Our target is a protein from Nocardiopsis that contains a CdiI immunity protein domain. The site we are looking at spans helices and loops, and mixes acidic side chains with a few arginines and an exposed phenylalanine.

Here is the target sequence: MKMDPETLDKSTELADIKRVFETLLHQDWTIEGNTLEEVLENNHGLEGTRDGVRDGARILIESSLTDRRLDDLIFGYWDAGYEPEAEGFDGWREVLREIVRLCDAYDRPRTTRSDIRETPTFAEAMRPDAMTTRP

And here is our starting binder, a 92-residue helical miniprotein: GLVEELIALFKESLEIAKKVKKVAKKKGLTDEDAKKFRKDMKKISNKIKEKIVEAADKIGLDELLDKLVEKYGPNMPYSKARIKKIVKYAYQ

This is the structural model for those sequences.
Amino acid sequence: MKMDPETLDKSTELADIKRVFETLLHQDWTIEGNTLEEVLENNHGLEGTRDGVRDGARILIESSLTDRRLDDLIFGYWDAGYEPEAEGFDGWREVLREIVRLCDAYDRPRTTRSDIRETPTFAEAMRPDAMTTRP
Amino acid sequence: GLVEELIALFKESLEIAKKVKKVAKKKGLTDEDAKKFRKDMKKISNKIKEKIVEAADKIGLDELLDKLVEKYGPNMPYSKARIKKIVKYAYQ
């Protein structure tokens, strides 16, 4: 499906991925984390909006938009401050693929492993009063 | 001058971002908070882009880049590539 950047900027289908670029990957994005992965992890793996972000990213990846048109949309309309080449990516499609990969990783059973985390860490177990606070 | 004004805008942008991050950590961002942040950040981003283009027109892109590195330092928040892209987009 071909769509121009001005139309895509208004798309409800892209609203969640747009919000990631506008509110997390903005011009001062490094206060949110040192890497794309850290930024997303520090924001709960995009829980609540993860499906919308992933679907929006896939639409852009699979679109007929040229690299220049993607740049018009993400850098131009959405004012993203994240810079693909500075972060080791070859253009916006590689960044979008990484966002999809991270969303898929967050869906895997890390939360199932977290449910097992009722065992304290080694450091917590070694504190003198850790056991006395369990009535 | 124009370079000093641009540096001040970079600092203003950072303060907006820090304030919103602090709110987000304390109580989370509502949809209304996120909309306000986007509006404020877009406004400052537009002023930064305009000032970059104005400065590049008056002293040249290479001179602008050299002065930003000189006056702000090596940890300038905008890369040279991003500044060049902003100027390029102004001429399309």

Every structure and every effect on binding that we discuss comes from a computer model, not from measurement. Each mutant carries several swaps in the binder and is compared with the parent, meaning the best design so far.

## Mutant 1

We begin with S13Q + K42Y + Y89K. S13, in helix 1, hydrogen-bonds to target Q27 and D28. K42, in helix 2, touches target Y77 and D79. Y89, in helix 4, hydrogen-bonds to target D71 and D72 and rests on F75.

This binder is predicted to stick far worse than the parent. It docks differently, with Q13 and Y42 finding partners but K89 holding nothing steadily. Losing the tyrosine's ring and hydroxyl may remove an anchor.

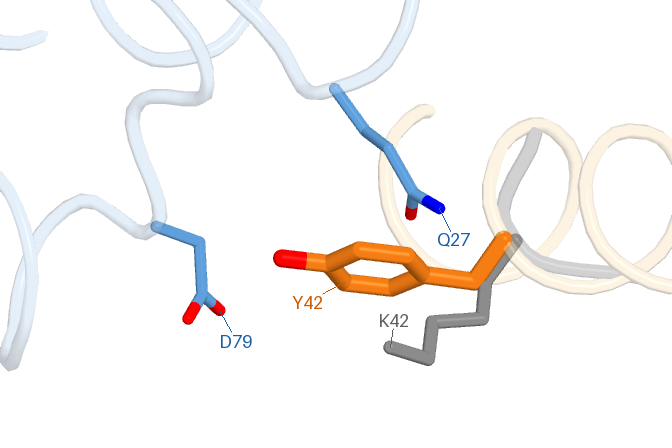
K42Y near target Q27 and D79, with the old binder laid onto the new pose; old side chains are gray, new ones orange and target residues blue. These views use one predicted model apiece and draw its polar contacts as dashes; the text follows the consensus of the predictions, so the two can differ.

## Mutant 2

Next comes F37I + K49Y + K85R. In helix 2, F37 lies against target T23 and H26, and K49 forms a salt bridge with target D79. K85, in helix 4, pairs with target D71 and leans on F75.

These swaps probably impair binding severely, and the model cannot place the binder reliably. Arginine keeps its position positive, so I suspect the lost ring at 37 or the lost charge at 49.

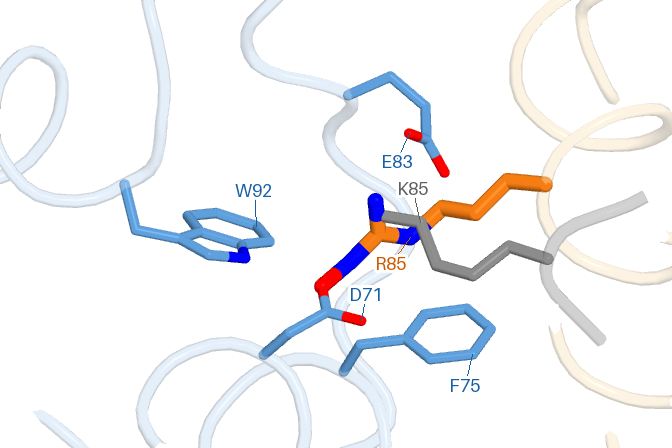
K85R with target D71, F75 and E83.

## Mutant 3

Now take L14I + F37M + K49L. L14, in helix 1, rests against target D28, while F37 and K49 have the contacts we just saw.

Per the model, binding moves sharply downward, and no convincing complex emerges. Methionine lacks a flat ring and leucine cannot pair with an acid, so the same suspects return.

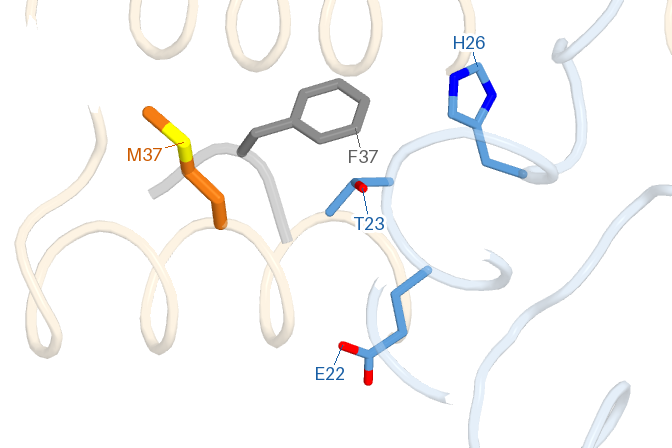
F37M with target E22, T23 and H26.

## Mutant 4

Here we have K18E + A34K + Y89K. K18, in helix 1, grazes target I31, and A34, in helix 2, grazes target R19 and T23. Y89 sits on target F75.

The model expects binding to fall steeply, and the docking becomes uncertain. Besides giving up the tyrosine, we may be forcing a positive charge at 34 against the target's R19.

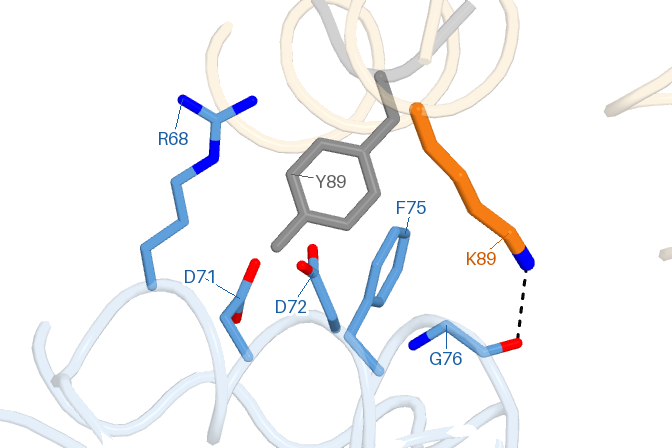
Y89K with target D71, D72, F75 and G76.

## Mutant 5

Consider L14I + F37H, which replaces the leucine against target D28 and the ring against target T23 and H26.

The prediction classes this mutant as strongly affinity-reducing, with no dependable pose. Histidine is more polar than phenylalanine, and isoleucine's branching suits helices less than leucine's. Either could matter.

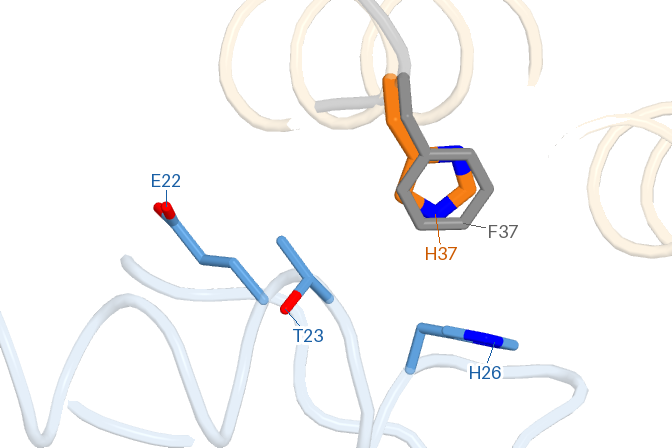
F37H laid onto the parent's pose, with target E22, T23 and H26.

## Mutant 6

We turn to L14K + M41L + R82N. L14 touches target D28, and M41, in helix 2, touches target Q27. R82, in helix 4, lies along target F75, G81 and E83.

This binder is predicted to stick better than the parent, and takes its place. K14 makes a backbone hydrogen bond with target D28 and packs on I31. L41 takes over target T23 and H26 from F37, and N82 hydrogen-bonds to the backbone of target G81. Helix 1 also gains contacts with target E32 and N43. Lysine plausibly suits these acidic surroundings, but we cannot apportion the credit.

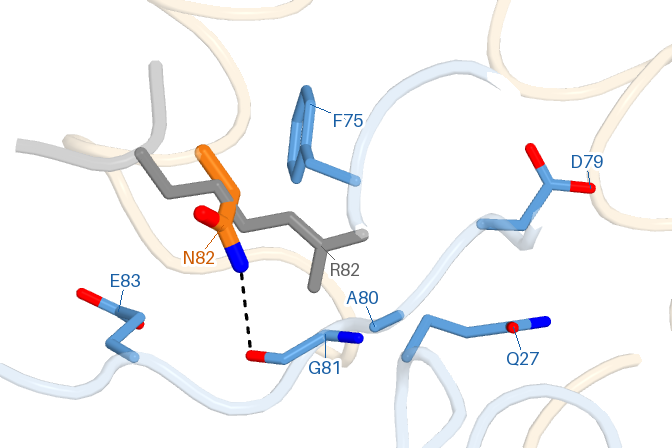
R82N with target F75, G81 and E83.

## Mutant 7

On that parent we try K25D + K27A + P77R. K25, in helix 1, makes backbone hydrogen bonds with target N42 and H44. In the binder's loops, K27 brushes target H44 and P77 rests on target D28.

These swaps probably weaken binding greatly. D25 only skims target N42, and the other new residues have no stable partner. Aspartate near a helix's C-terminal end, or losing a rigid proline, may unsettle the local backbone.

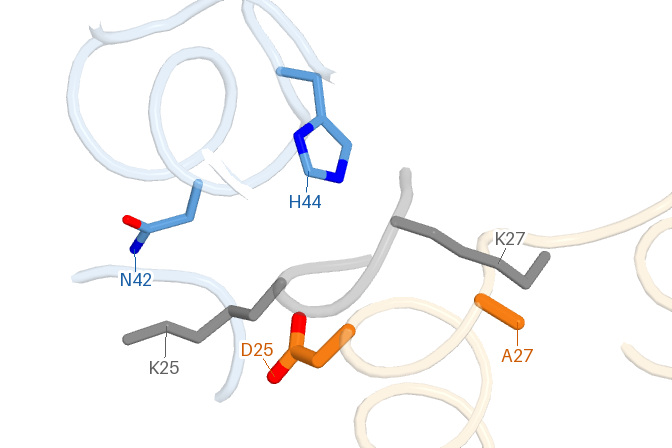
K25D + K27A with target N42 and H44.

## Mutant 8

Next is K25N + S45K + Q92A. K25 holds target N42 and H44, S45 in helix 2 lightly touches target Q27 and D79, and the terminal Q92 hydrogen-bonds to target R68.

Per the model, binding moves far downward. N25 preserves the lysine's contacts, and K45 reaches target H26, Q27 and D79. However, A92 lets go, and binder K42 loses target Y77 and D79. Perhaps the added lysine displaces its neighbour, so a new contact need not be a net gain.

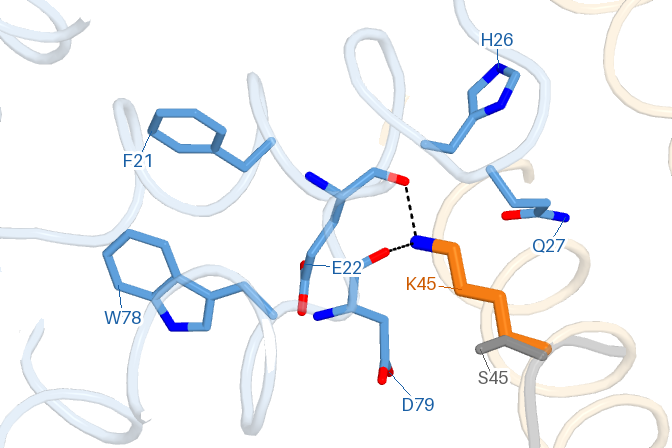
S45K with target H26, Q27 and D79.

## Mutant 9

Now for D31E + I86K. D31, in helix 2, forms a salt bridge with target R19, and I86, in helix 4, sits against target F75.

The model expects binding to rise, so this becomes the parent. The longer E31 keeps the bridge and also packs along the arginine. K86 only grazes target Q27 and F75, while binder Y89 gains target G76. Binder K14 loses its hydrogen bond and K42 its contacts, so contacts alone hardly explain the gain. Added positive charge near an acidic surface may help.

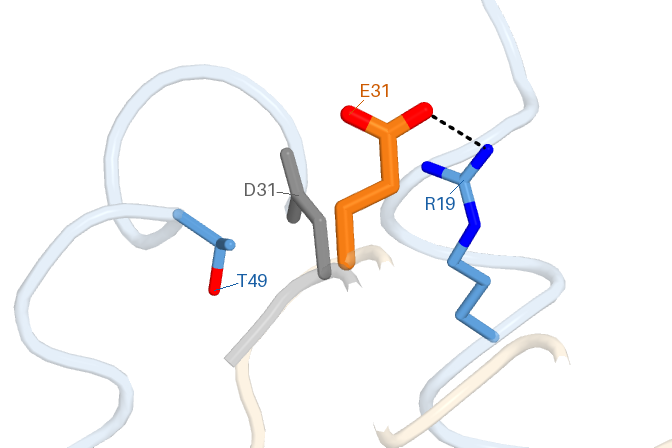
D31E with target R19 and T49.

## Mutant 10

Take K14D + K25S, both in helix 1. K14 lies on target I31, and K25 holds target N42 and H44.

This mutant is classed as strongly affinity-reducing in the prediction. Neither new residue keeps a lasting contact, the binder shifts, and helix 1 loses its hold on target E32. An aspartate near target D28 and E32 is probably repelled.

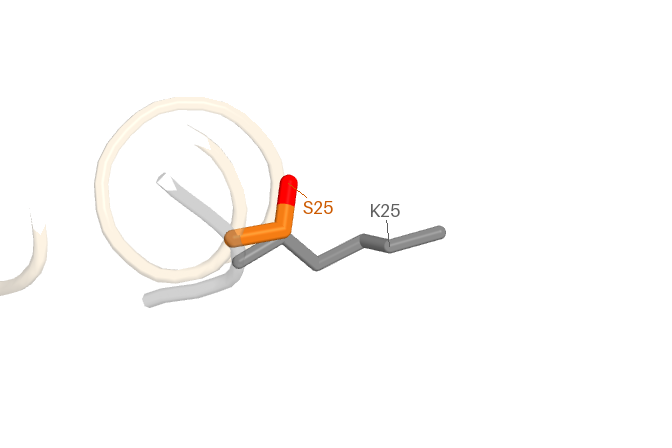
K25S, with the old binder laid onto the new pose and no target residue close enough to draw.

## Mutant 11

Here is E31D + A34F + A81S. E31 and A34 both touch target R19, and A81, in helix 4, just reaches target E83.

This binder is predicted to stick better than the parent, and we carry it forward. D31 still bridges to the arginine, so either acid can serve. F34 spreads over target R19, T23 and L24, probably burying surface that alanine leaves open. S81 hydrogen-bonds to target E83, as does binder N82, and binder K85 switches its salt bridge from target D71 to E83. Both the ring and this polar cluster may contribute.

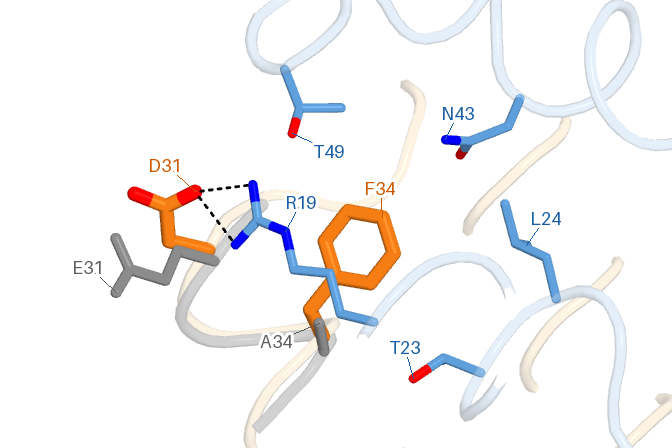
A34F + E31D with target R19, T23 and L24.

## Mutant 12

We move to A17S + V20L + K25N, along helix 1. These positions touch target I31, E32, and N42 with H44, respectively.

The swaps probably impair binding badly. S17 adds a hydrogen bond to target D28, but L20 meets target T23 instead of E32, and N25 scarcely reaches its partners. Binder A24 also loses target N43. The bulkier leucine may push this helix out of position.

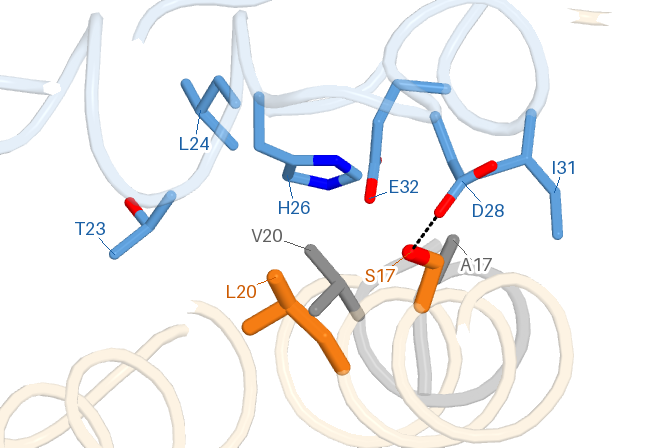
A17S + V20L with target T23, D28, I31 and E32.

## Mutant 13

Consider F37L + K80V. By now F37 only brushes target T23, and K80, in helix 4, has no regular partner on the target.

Per the model, binding moves steeply downward. Neither replacement engages the target, yet helix 1's contacts with target I31 and E32 rearrange. Direct contacts do not explain the loss; F37 may help hold the binder's helices in place.

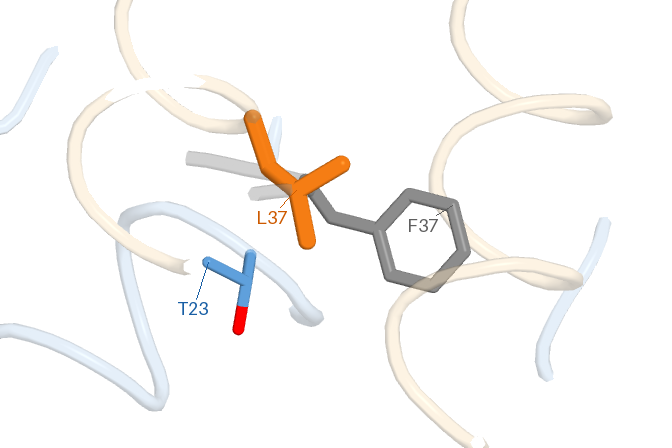
F37L with target T23.

## Mutant 14

Next, in helix 2, comes F34K + R38Y. F34 covers target R19, T23 and L24. R38 forms a salt bridge with target E22, although it is also near the target's positive K18.

The model expects binding to fall a long way. The binder shifts, K34 meets target M126 instead, and Y38 packs on target E22 and T23. Removing a like-charge contact apparently cannot make up for losing both ring and salt bridge.

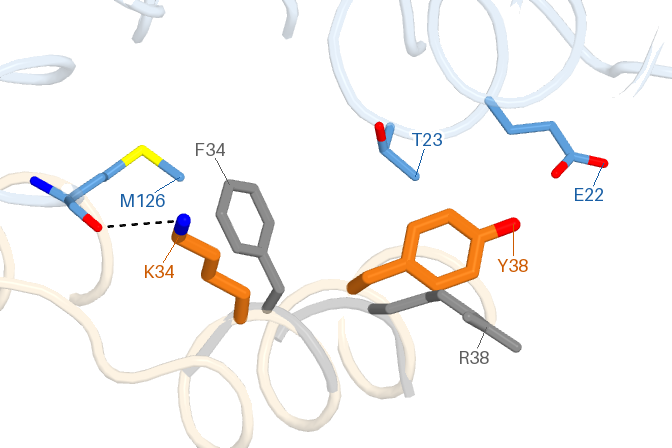
F34K + R38Y with target E22, T23 and M126, the old binder laid onto the new pose.

## Mutant 15

Now we try L41W + K49N + S79K. L41 fits against target T23 and H26, K49 pairs with target D79, and the binder's loop residue S79 skims target E83.

The predicted classification is strongly affinity-reducing, and the model settles on no trustworthy arrangement. Tryptophan may be too large here, and asparagine cannot supply the salt bridge.

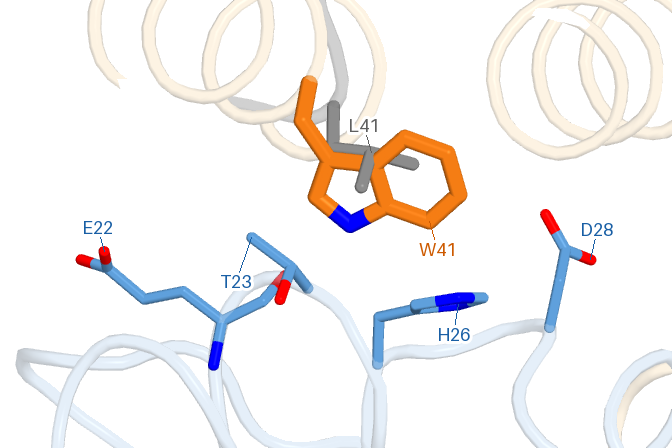
L41W with target T23 and H26.

## Mutant 16

Take S79L + K85T. S79 is at the fringe of target E83, while K85 bridges to that acid and lies on target F75.

This binder is predicted to stick far worse than the parent, and its placement is unclear. Threonine has neither lysine's reach nor its charge, and leucine probably offers little to the nearby acid.

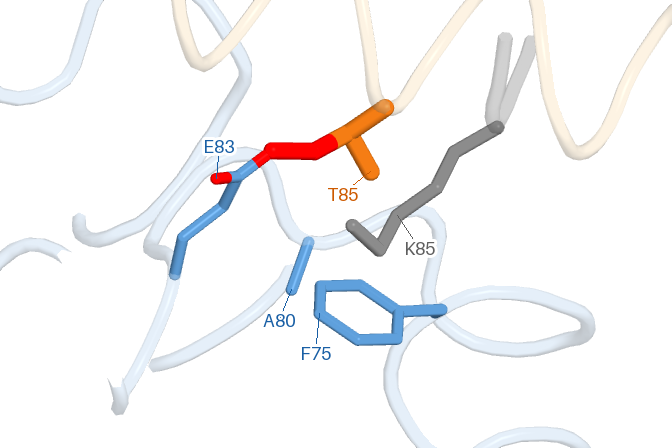
K85T with target F75 and E83.

## Mutant 17

Here we combine A17V + F34K + Y89K. A17 sits on target I31, F34 on target R19, T23 and L24, and Y89 on target D72, F75 and G76.

These swaps probably cause a large loss of binding, and leave no credible pose. Both rings give way to flexible, charged side chains, which likely cover these patches poorly.

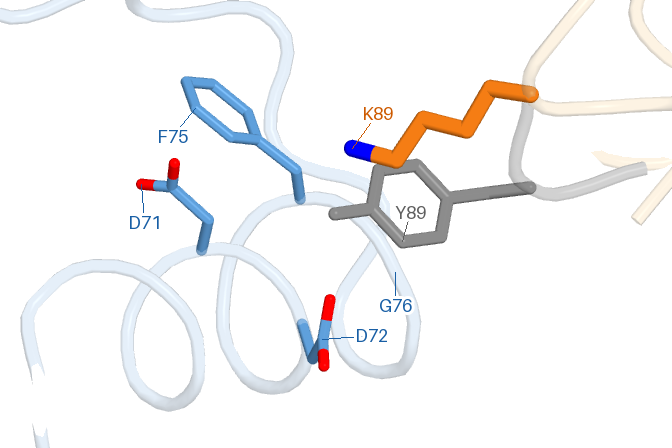
Y89K laid onto the parent's pose, with target D71, D72, F75 and G76.

## Mutant 18

We come to V20K + L29M. V20 rests on target E32. L29, in the loop after helix 1, nestles against target L24 and N43, with a backbone hydrogen bond to the latter.

Per the model, binding moves sharply downward, with no well-defined docking. Lysine beside a glutamate sounds attractive, but it may not fit where valine does, and methionine may fill the leucine's place less snugly.

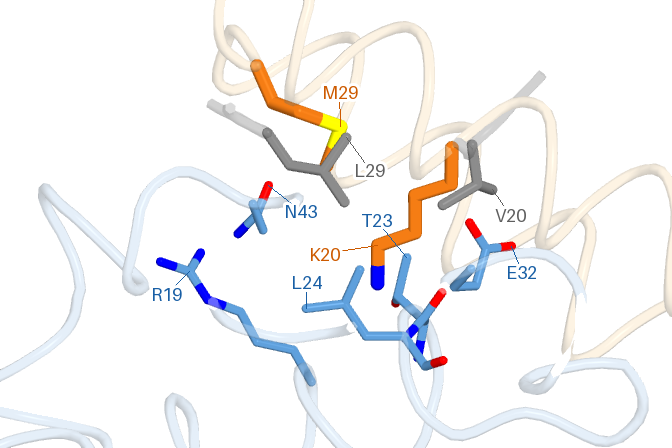
V20K + L29M laid onto the parent's pose, with target L24, E32 and N43.

## What this target wants

The best design overall is mutant 11, predicted to bind far better than the start. It carries L14K + A34F + M41L + A81S + R82N + I86K, with position 31 back at aspartate.

Its sequence is: GLVEELIALFKESKEIAKKVKKVAKKKGLTDEDFKKFRKDLKKISNKIKEKIVEAADKIGLDELLDKLVEKYGPNMPYSKSNIKKKVKYAYQ

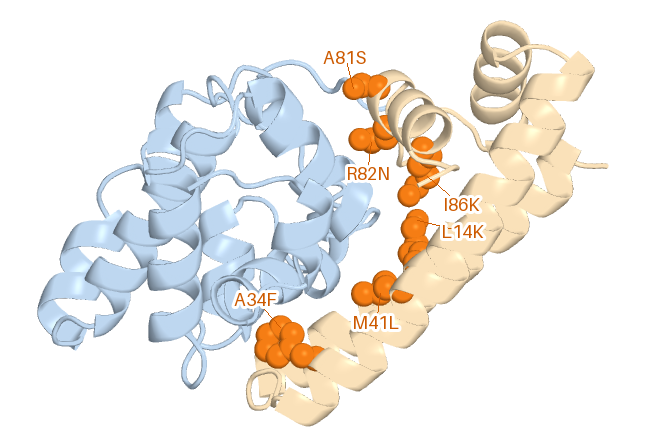
The final complex, with the target pale blue, the binder pale orange and side chains that differ from the start as orange spheres.

Since swaps always come together, preferences at single positions remain inferences. On helix 1, the predictions favor S13 bonding to target Q27 and D28, and K14 and K21 lying along target I31. They favor compact side chains at 17 and 20, with K25 and L29 meeting the target around N42 and N43.

On helix 2, they favor an acid at 31 for target R19, phenylalanine at 34 over target T23 and L24, and leucine at 41 against target H26, with F37 retained. Positive R38 and K49 match target E22 and D79.

On helix 4, they favor small polar residues at 81 and 82 and lysine at 85 around target E83. K86 reaches target Q27 and D79 in the final model, and Y89 covers target F75 while bonding to D72.

The changes to avoid, as far as these predictions go, are lysine at 34 or 89, an acid at 14, extra bulk at 20 or 41, and giving up K25, F37 or K49.